# Designing a minibinder for a RelE/ParE family toxin

The target is a bacterial type II toxin-antitoxin system toxin of the RelE/ParE family.

Target sequence: MIDTGQIYKGRKHAIHGLVVNGKCRIIDFIEGLEEPDKKKVIALLKRTADLGLPKNTEKFKSLKGSGLYEFKSYQVRILCFFDREKVIILTHGFIKKRDKTPKREITKAEKLMREYSVWRKKE

Starting binder sequence: MNVKLELIFEERGEGDVFVFLAEFKGRSFFAEAYFKDGKVTARLSPAAKDLPEYEELKERIKEKGKEVRKQ

Folding the sequences together gives this model.
Amino acid sequence: MIDTGQIYKGRKHAIHGLVVNGKCRIIDFIEGLEEPDKKKVIALLKRTADLGLPKNTEKFKSLKGSGLYEFKSYQVRILCFFDREKVIILTHGFIKKRDKTPKREITKAEKLMREYSVWRKKE
Amino acid sequence: MNVKLELIFEERGEGDVFVFLAEFKGRSFFAEAYFKDGKVTARLSPAAKDLPEYEELKERIKEKGKEVRKQ
């Protein structure tokens, strides 16, 4: 069962996390971060919700051709996609090991996005 | 067709991406125009998938993307 859970709601966007079988993977990931990284990620997501998508590719970029986008905060990466009006859905996060986003992470997020779309139609 | 498009993100480079918040017939959704290798494609968020005007909206997103890209 796939659903979403609201993490932040601001003036520009609502930030949601995917919930798979009752567990929100991105919340577990963020809570597991070291405090400095956690605080920076939280600030980035809150700012996005209130002020809109970052214009700086050091903070937000397209994974061109995929329909996926990536928040960046130091070594933390969070993949996301756009859904209904003003909703940004976070699929999962990972720690950067290389400059390019690993294909494994892109494939994982693409699968989650497809599964979400299927479940949303059934409801 | 009466669709309102607000540019909310752009990234230029090896392929140019423009993301819009679209408003059409009281419904809102995200839309992307992507320019690569001399071609343009459009992608609408899943919320727009069931609209009968889906293909026409994609063409409008491409047109708006071309306008923004010239700037």

All structures and outcomes here are computer predictions, not laboratory observations.

## Candidate 1: R27E

R27E, in the binder's third strand, is superior to the starting design by the score. The edit reverses a charge, but neither side chain holds a steady contact with the target, so contacts do not explain the gain. This candidate becomes the template, the best design so far, on which further edits are made.

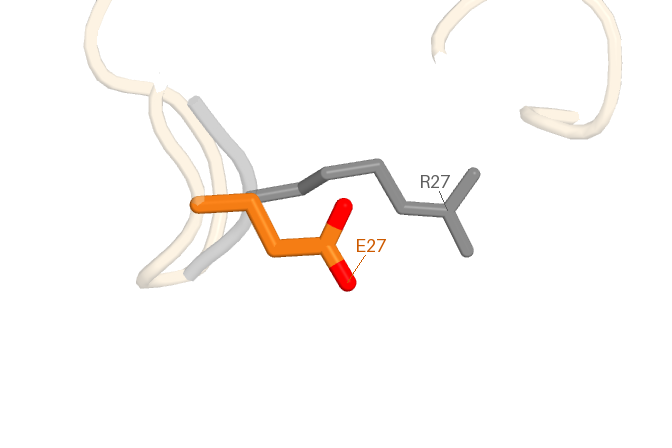
R27E, with the old side chain gray and the new one orange; target residues are blue in these close-ups, though none is near enough to appear here. These views use one predicted model apiece and draw its polar contacts as dashes; the discussion ignores those that don't recur across predictions.

## Candidate 2: S45A

The loop edit S45A leaves the score about level, and the template stands. Serine and alanine both rest against target D83, suggesting that the hydroxyl contributes little.

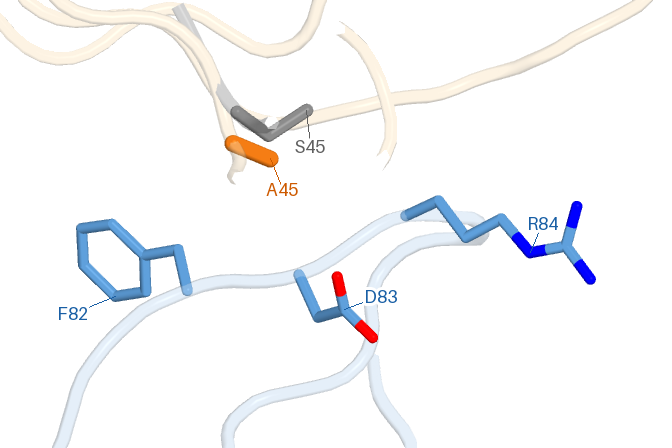
S45A with target F82, D83 and R84.

## Candidate 3: I8L, E32R and Y34M

Combining I8L in the first strand with E32R and Y34M in the third gives a far inferior score. In the template, I8 touches target L53, E32 hydrogen-bonds to target Y69, and Y34 lies against target K64 and G65. The candidate cannot be placed reliably on the target, and no single edit can be blamed. All three are dropped.

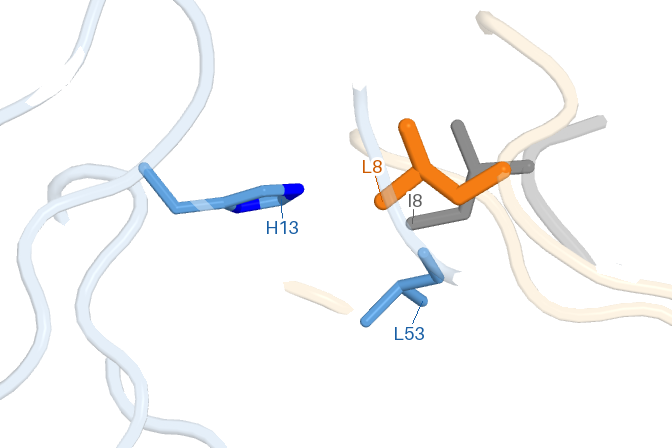
I8L with target H13 and L53.

## Candidate 4: I8V

By the score, I8V is on a par with the template and is not kept. Valine, one carbon shorter, only grazes target L53, so close packing from this position seems dispensable.

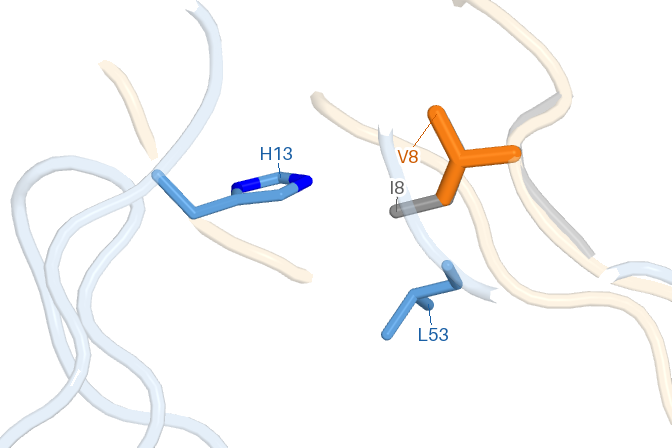
I8V with target H13 and L53.

## Candidate 5: I8V, V19I and A47G

Together, I8V, V19I and A47G prove superior by the score and form the new template. In the second strand, the larger I19 keeps valine's contacts with target Y69 and F82 and also reaches L53, which V8 only brushes. In a loop, G47 makes a backbone hydrogen bond to target R84, where alanine simply touched it. Binder F30 adds contacts with target L53 and I88, while binder E11 loses its salt bridge to K64.

Since I8V alone changes little, fuller hydrophobic packing or a more adaptable loop may be responsible, but the two cannot be separated.

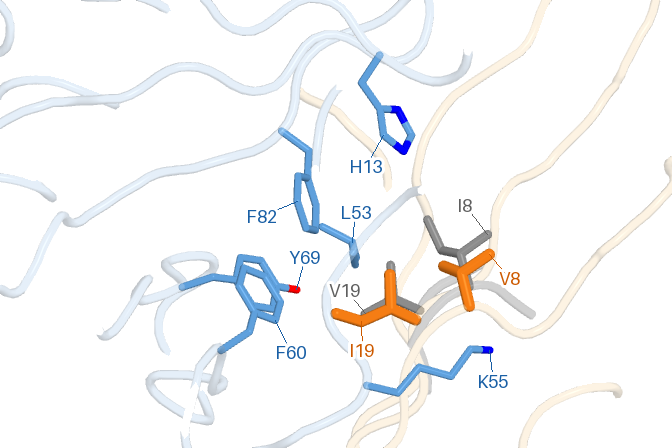
V19I and I8V with target H13, L53, K55, F60, Y69 and F82.

## Candidate 6: S28Q

S28Q, in the third strand, makes no real difference to the score and is set aside. Both residues touch target K86 and pair with E85 through the backbone. Glutamine adds a hydrogen bond to K86, perhaps worth little because water competes for such polar groups.

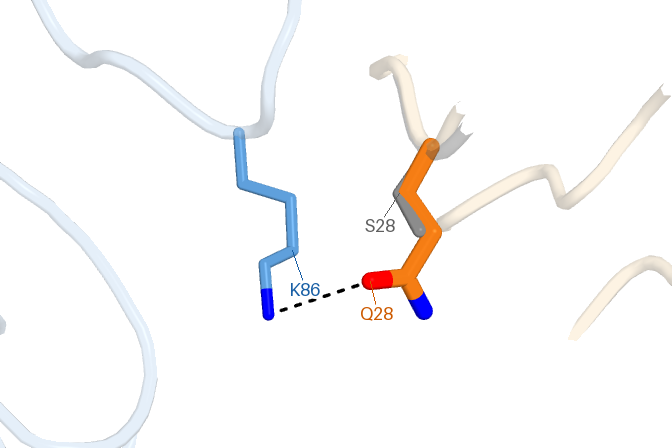
S28Q with target K86.

## Candidate 7: R43F

The score rates R43F, in the fourth strand, inferior, so arginine stays. R43 lies against target G67, whereas phenylalanine meets G65. Binder E32 gains a hydrogen bond to target S62, but binder E11 loses its bond to that residue's backbone and its contact with K64. A rigid ring may suit this glycine-rich target loop less than a flexible, polar chain.

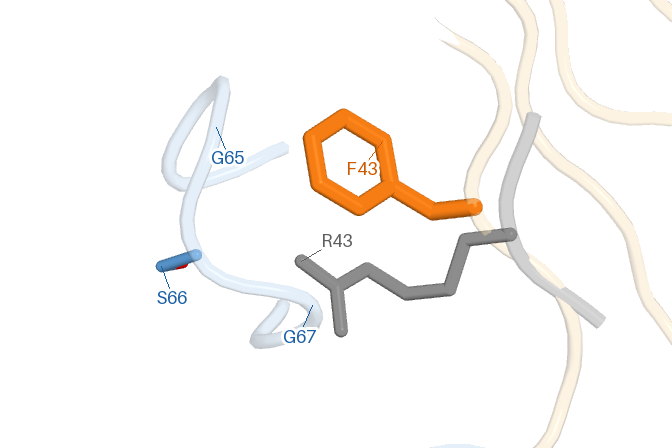
R43F with target G65, S66 and G67.

## Candidate 8: Y34K

Y34K is far inferior by the score and is discarded. Tyrosine covers target K64 and G65, while the lysine variant has no dependable modelled placement. A flat ring can lie along a lysine's hydrocarbon stem and a glycine's exposed backbone. Losing it may be the problem, as in candidate 3, and here a positive charge beside K64 could add repulsion.

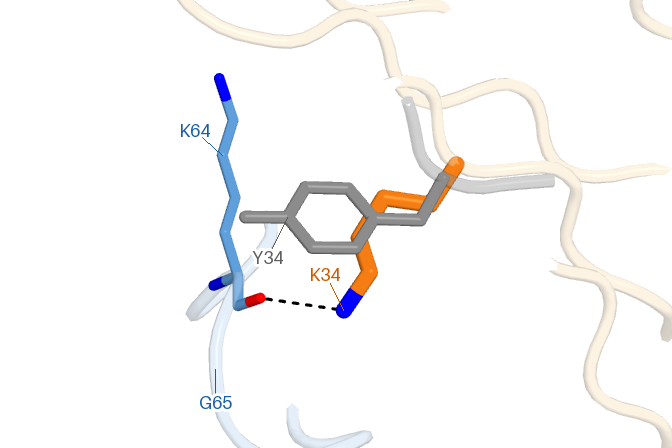
Y34K with target K64 and G65.

## Candidate 9: F9H and S45A

Pairing F9H, in the first strand, with S45A yields a superior score, and both enter the template. F9 touches target F60. Histidine preserves that contact, adds K55 and hydrogen-bonds to the backbone of P54. Binder E11 gains contacts with target K61 and S62, and binder E14 a backbone hydrogen bond to K64.

A45 still sits against target D83. S45A was neutral on an earlier template, so the likelier contributor is histidine, whose ring can both pack and hydrogen-bond.

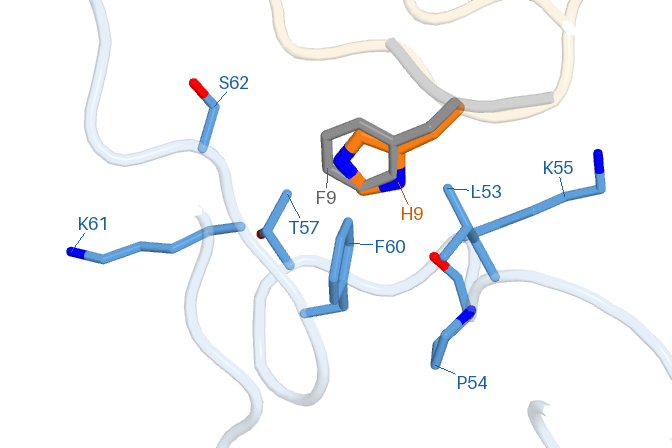
F9H with target L53, P54, K55, T57, F60, K61 and S62.

## Candidate 10: H9T

With H9T the score is far inferior, and histidine is retained. Threonine only skims target P54 and K55, losing both the hydrogen bond and the F60 contact. Binder E11 also slips away from target K61 and S62. Polarity alone appears insufficient without the reach of a ring.

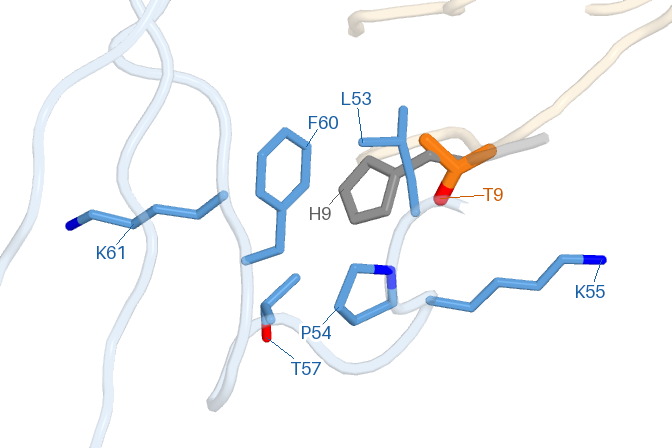
H9T with target L53, P54, K55, T57, F60 and K61.

## Candidate 11: E11N

E11N, in the first strand, comes out inferior by the score and is not adopted. Glutamate spans target T57, K61, S62 and K64 and hydrogen-bonds to the S62 backbone. The shorter, neutral asparagine keeps only T57 and K64, hydrogen-bonding to the latter, and binder E14 loses its own bond to K64. Both length and negative charge may matter among these lysines.

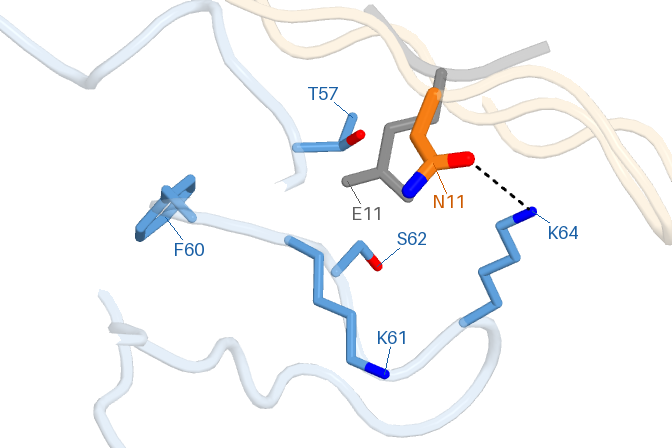
E11N with target T57, F60, K61, S62 and K64.

## Candidate 12: L21I

The score scarcely moves for L21I, in the second strand, so leucine remains. Isoleucine keeps the contact with target K86 but not H13, and binder S28 loses its backbone pairing with target E85. These losses appear tolerable.

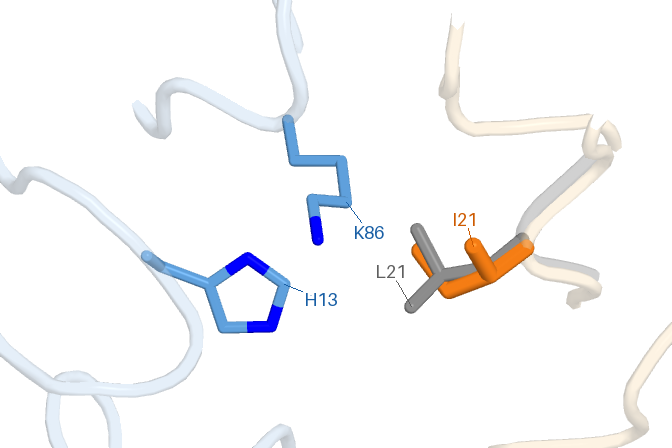
L21I with target H13 and K86.

## Candidate 13: E14D

E14D roughly ties with the template by the score and is not carried forward. This loop residue hydrogen-bonds to target K64 through its backbone, which shortening the side chain leaves intact.

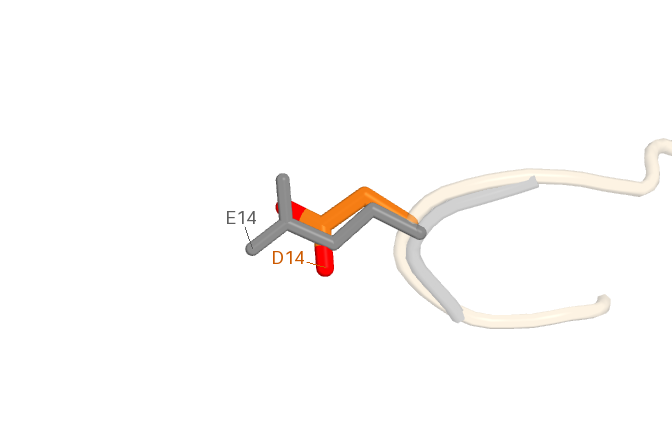
E14D, with no target residue near enough to be drawn.

## Candidate 14: E11L and S28T

A far inferior score follows from E11L with S28T, and the template is unchanged. No trustworthy arrangement of the complex emerges, so the new contacts are unknown. Leucine cannot reproduce the side-chain hydrogen bond from E11 to target S62, which makes it a suspect given E11N. However, threonine could also disturb the pairing of S28 with target E85, and neither edit is tested alone.

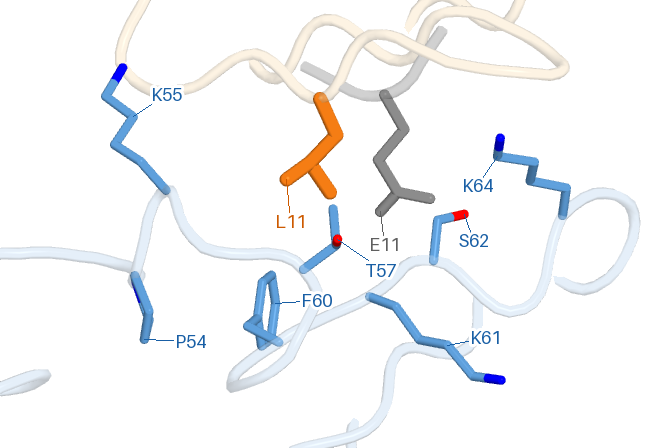
E11L with target P54, K55, T57, F60, K61, S62 and K64.

## Candidate 15: P46V

The loop edit P46V is superior by the score and joins the template. Proline makes only glancing contact with target F82 and D83. Valine nestles against target F81 and the helix residues M113, Y116 and S117, and forms backbone hydrogen bonds with F82 and R84. Elsewhere, binder I19 loses contact with F82.

Unlike proline, valine has a backbone NH to donate. The gain plausibly combines this freer backbone with a side chain that fits a largely hydrophobic patch.

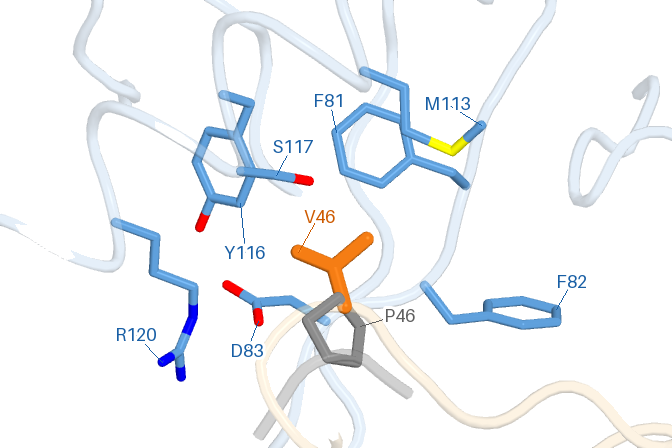
P46V with target F81, F82, D83, M113, Y116, S117 and R120.

## Candidate 16: H9D, F30Y and V46E

Made together, H9D, F30Y and V46E are inferior by the score, and none is kept. D9 loses histidine's bond to target P54 and its contact with F60, much as threonine did. Y30, in the third strand, gains a hydrogen bond to target H13 but leaves I88. E46 hydrogen-bonds to target S117 but gives up Y116 and the backbone bond to R84, and brings charge beside F81 and M113.

Binder D50 gains a salt bridge to target R120, while binder E11 and E14 lose their hold on K64. The new polar contacts apparently fail to offset the losses, though each edit's share is unknown.

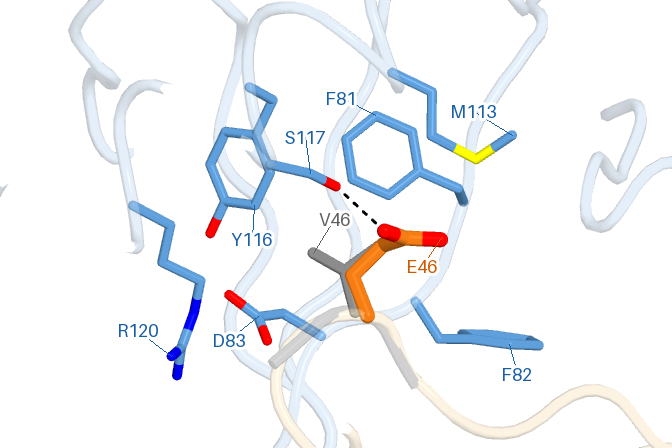
V46E with target F81, F82, D83, M113, Y116, S117 and R120.

## Candidate 17: L51M

L51M, in a loop, is about even with the template by the score and is left out. Both side chains lean on target R84, and either seems adequate as a nonpolar partner for its long stem.

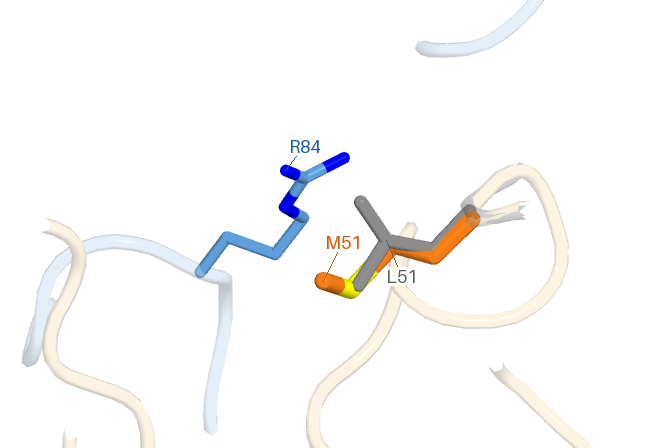
L51M with target R84.

## The resulting design

The best design is candidate 15, which carries I8V, F9H, V19I, R27E, S45A, P46V and A47G. It is far superior to the start by the score, and its interface is predicted with confidence. In this model, binder E27 forms a salt bridge with target R84, though it also lies near the like-charged E85. Neither contact was steady when the edit was introduced.

Final binder sequence: MNVKLELVHEERGEGDVFIFLAEFKGESFFAEAYFKDGKVTARLAVGAKDLPEYEELKERIKEKGKEVRKQ

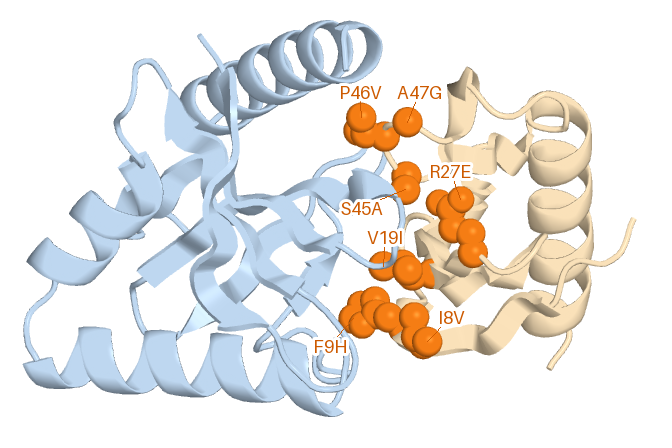
The final complex, with the target pale blue, the binder pale orange and the side chains that differ from the start as orange spheres.

## What this target wants from a binder

Along target residues P54 to G67, the predictions favor histidine at binder position 9, reaching F60 and the P54 backbone, and glutamate at 11, bonding to the S62 backbone. They also favor tyrosine at 34, over K64 and G65, and arginine at 43, beside G67.

In the middle, the preferred design places hydrophobic I19 and F30 against target L53, with F30 also covering F82 and I88, while binder E32 hydrogen-bonds to Y69. These residues were never varied alone, so their individual roles are less certain. Toward the target's helix, the predictions favor valine at 46, a compact nonpolar residue with a backbone free to hydrogen-bond. Glutamate is preferred to arginine at 27.

Positions 8, 14, 21, 28, 45 and 51 each tolerate a modest substitution. The predictions argue against short side chains at 9, shortening and neutralizing E11, lysine at 34, phenylalanine at 43 and proline at 46. An added hydrogen bond does not by itself ensure better predicted binding, especially when existing packing is lost.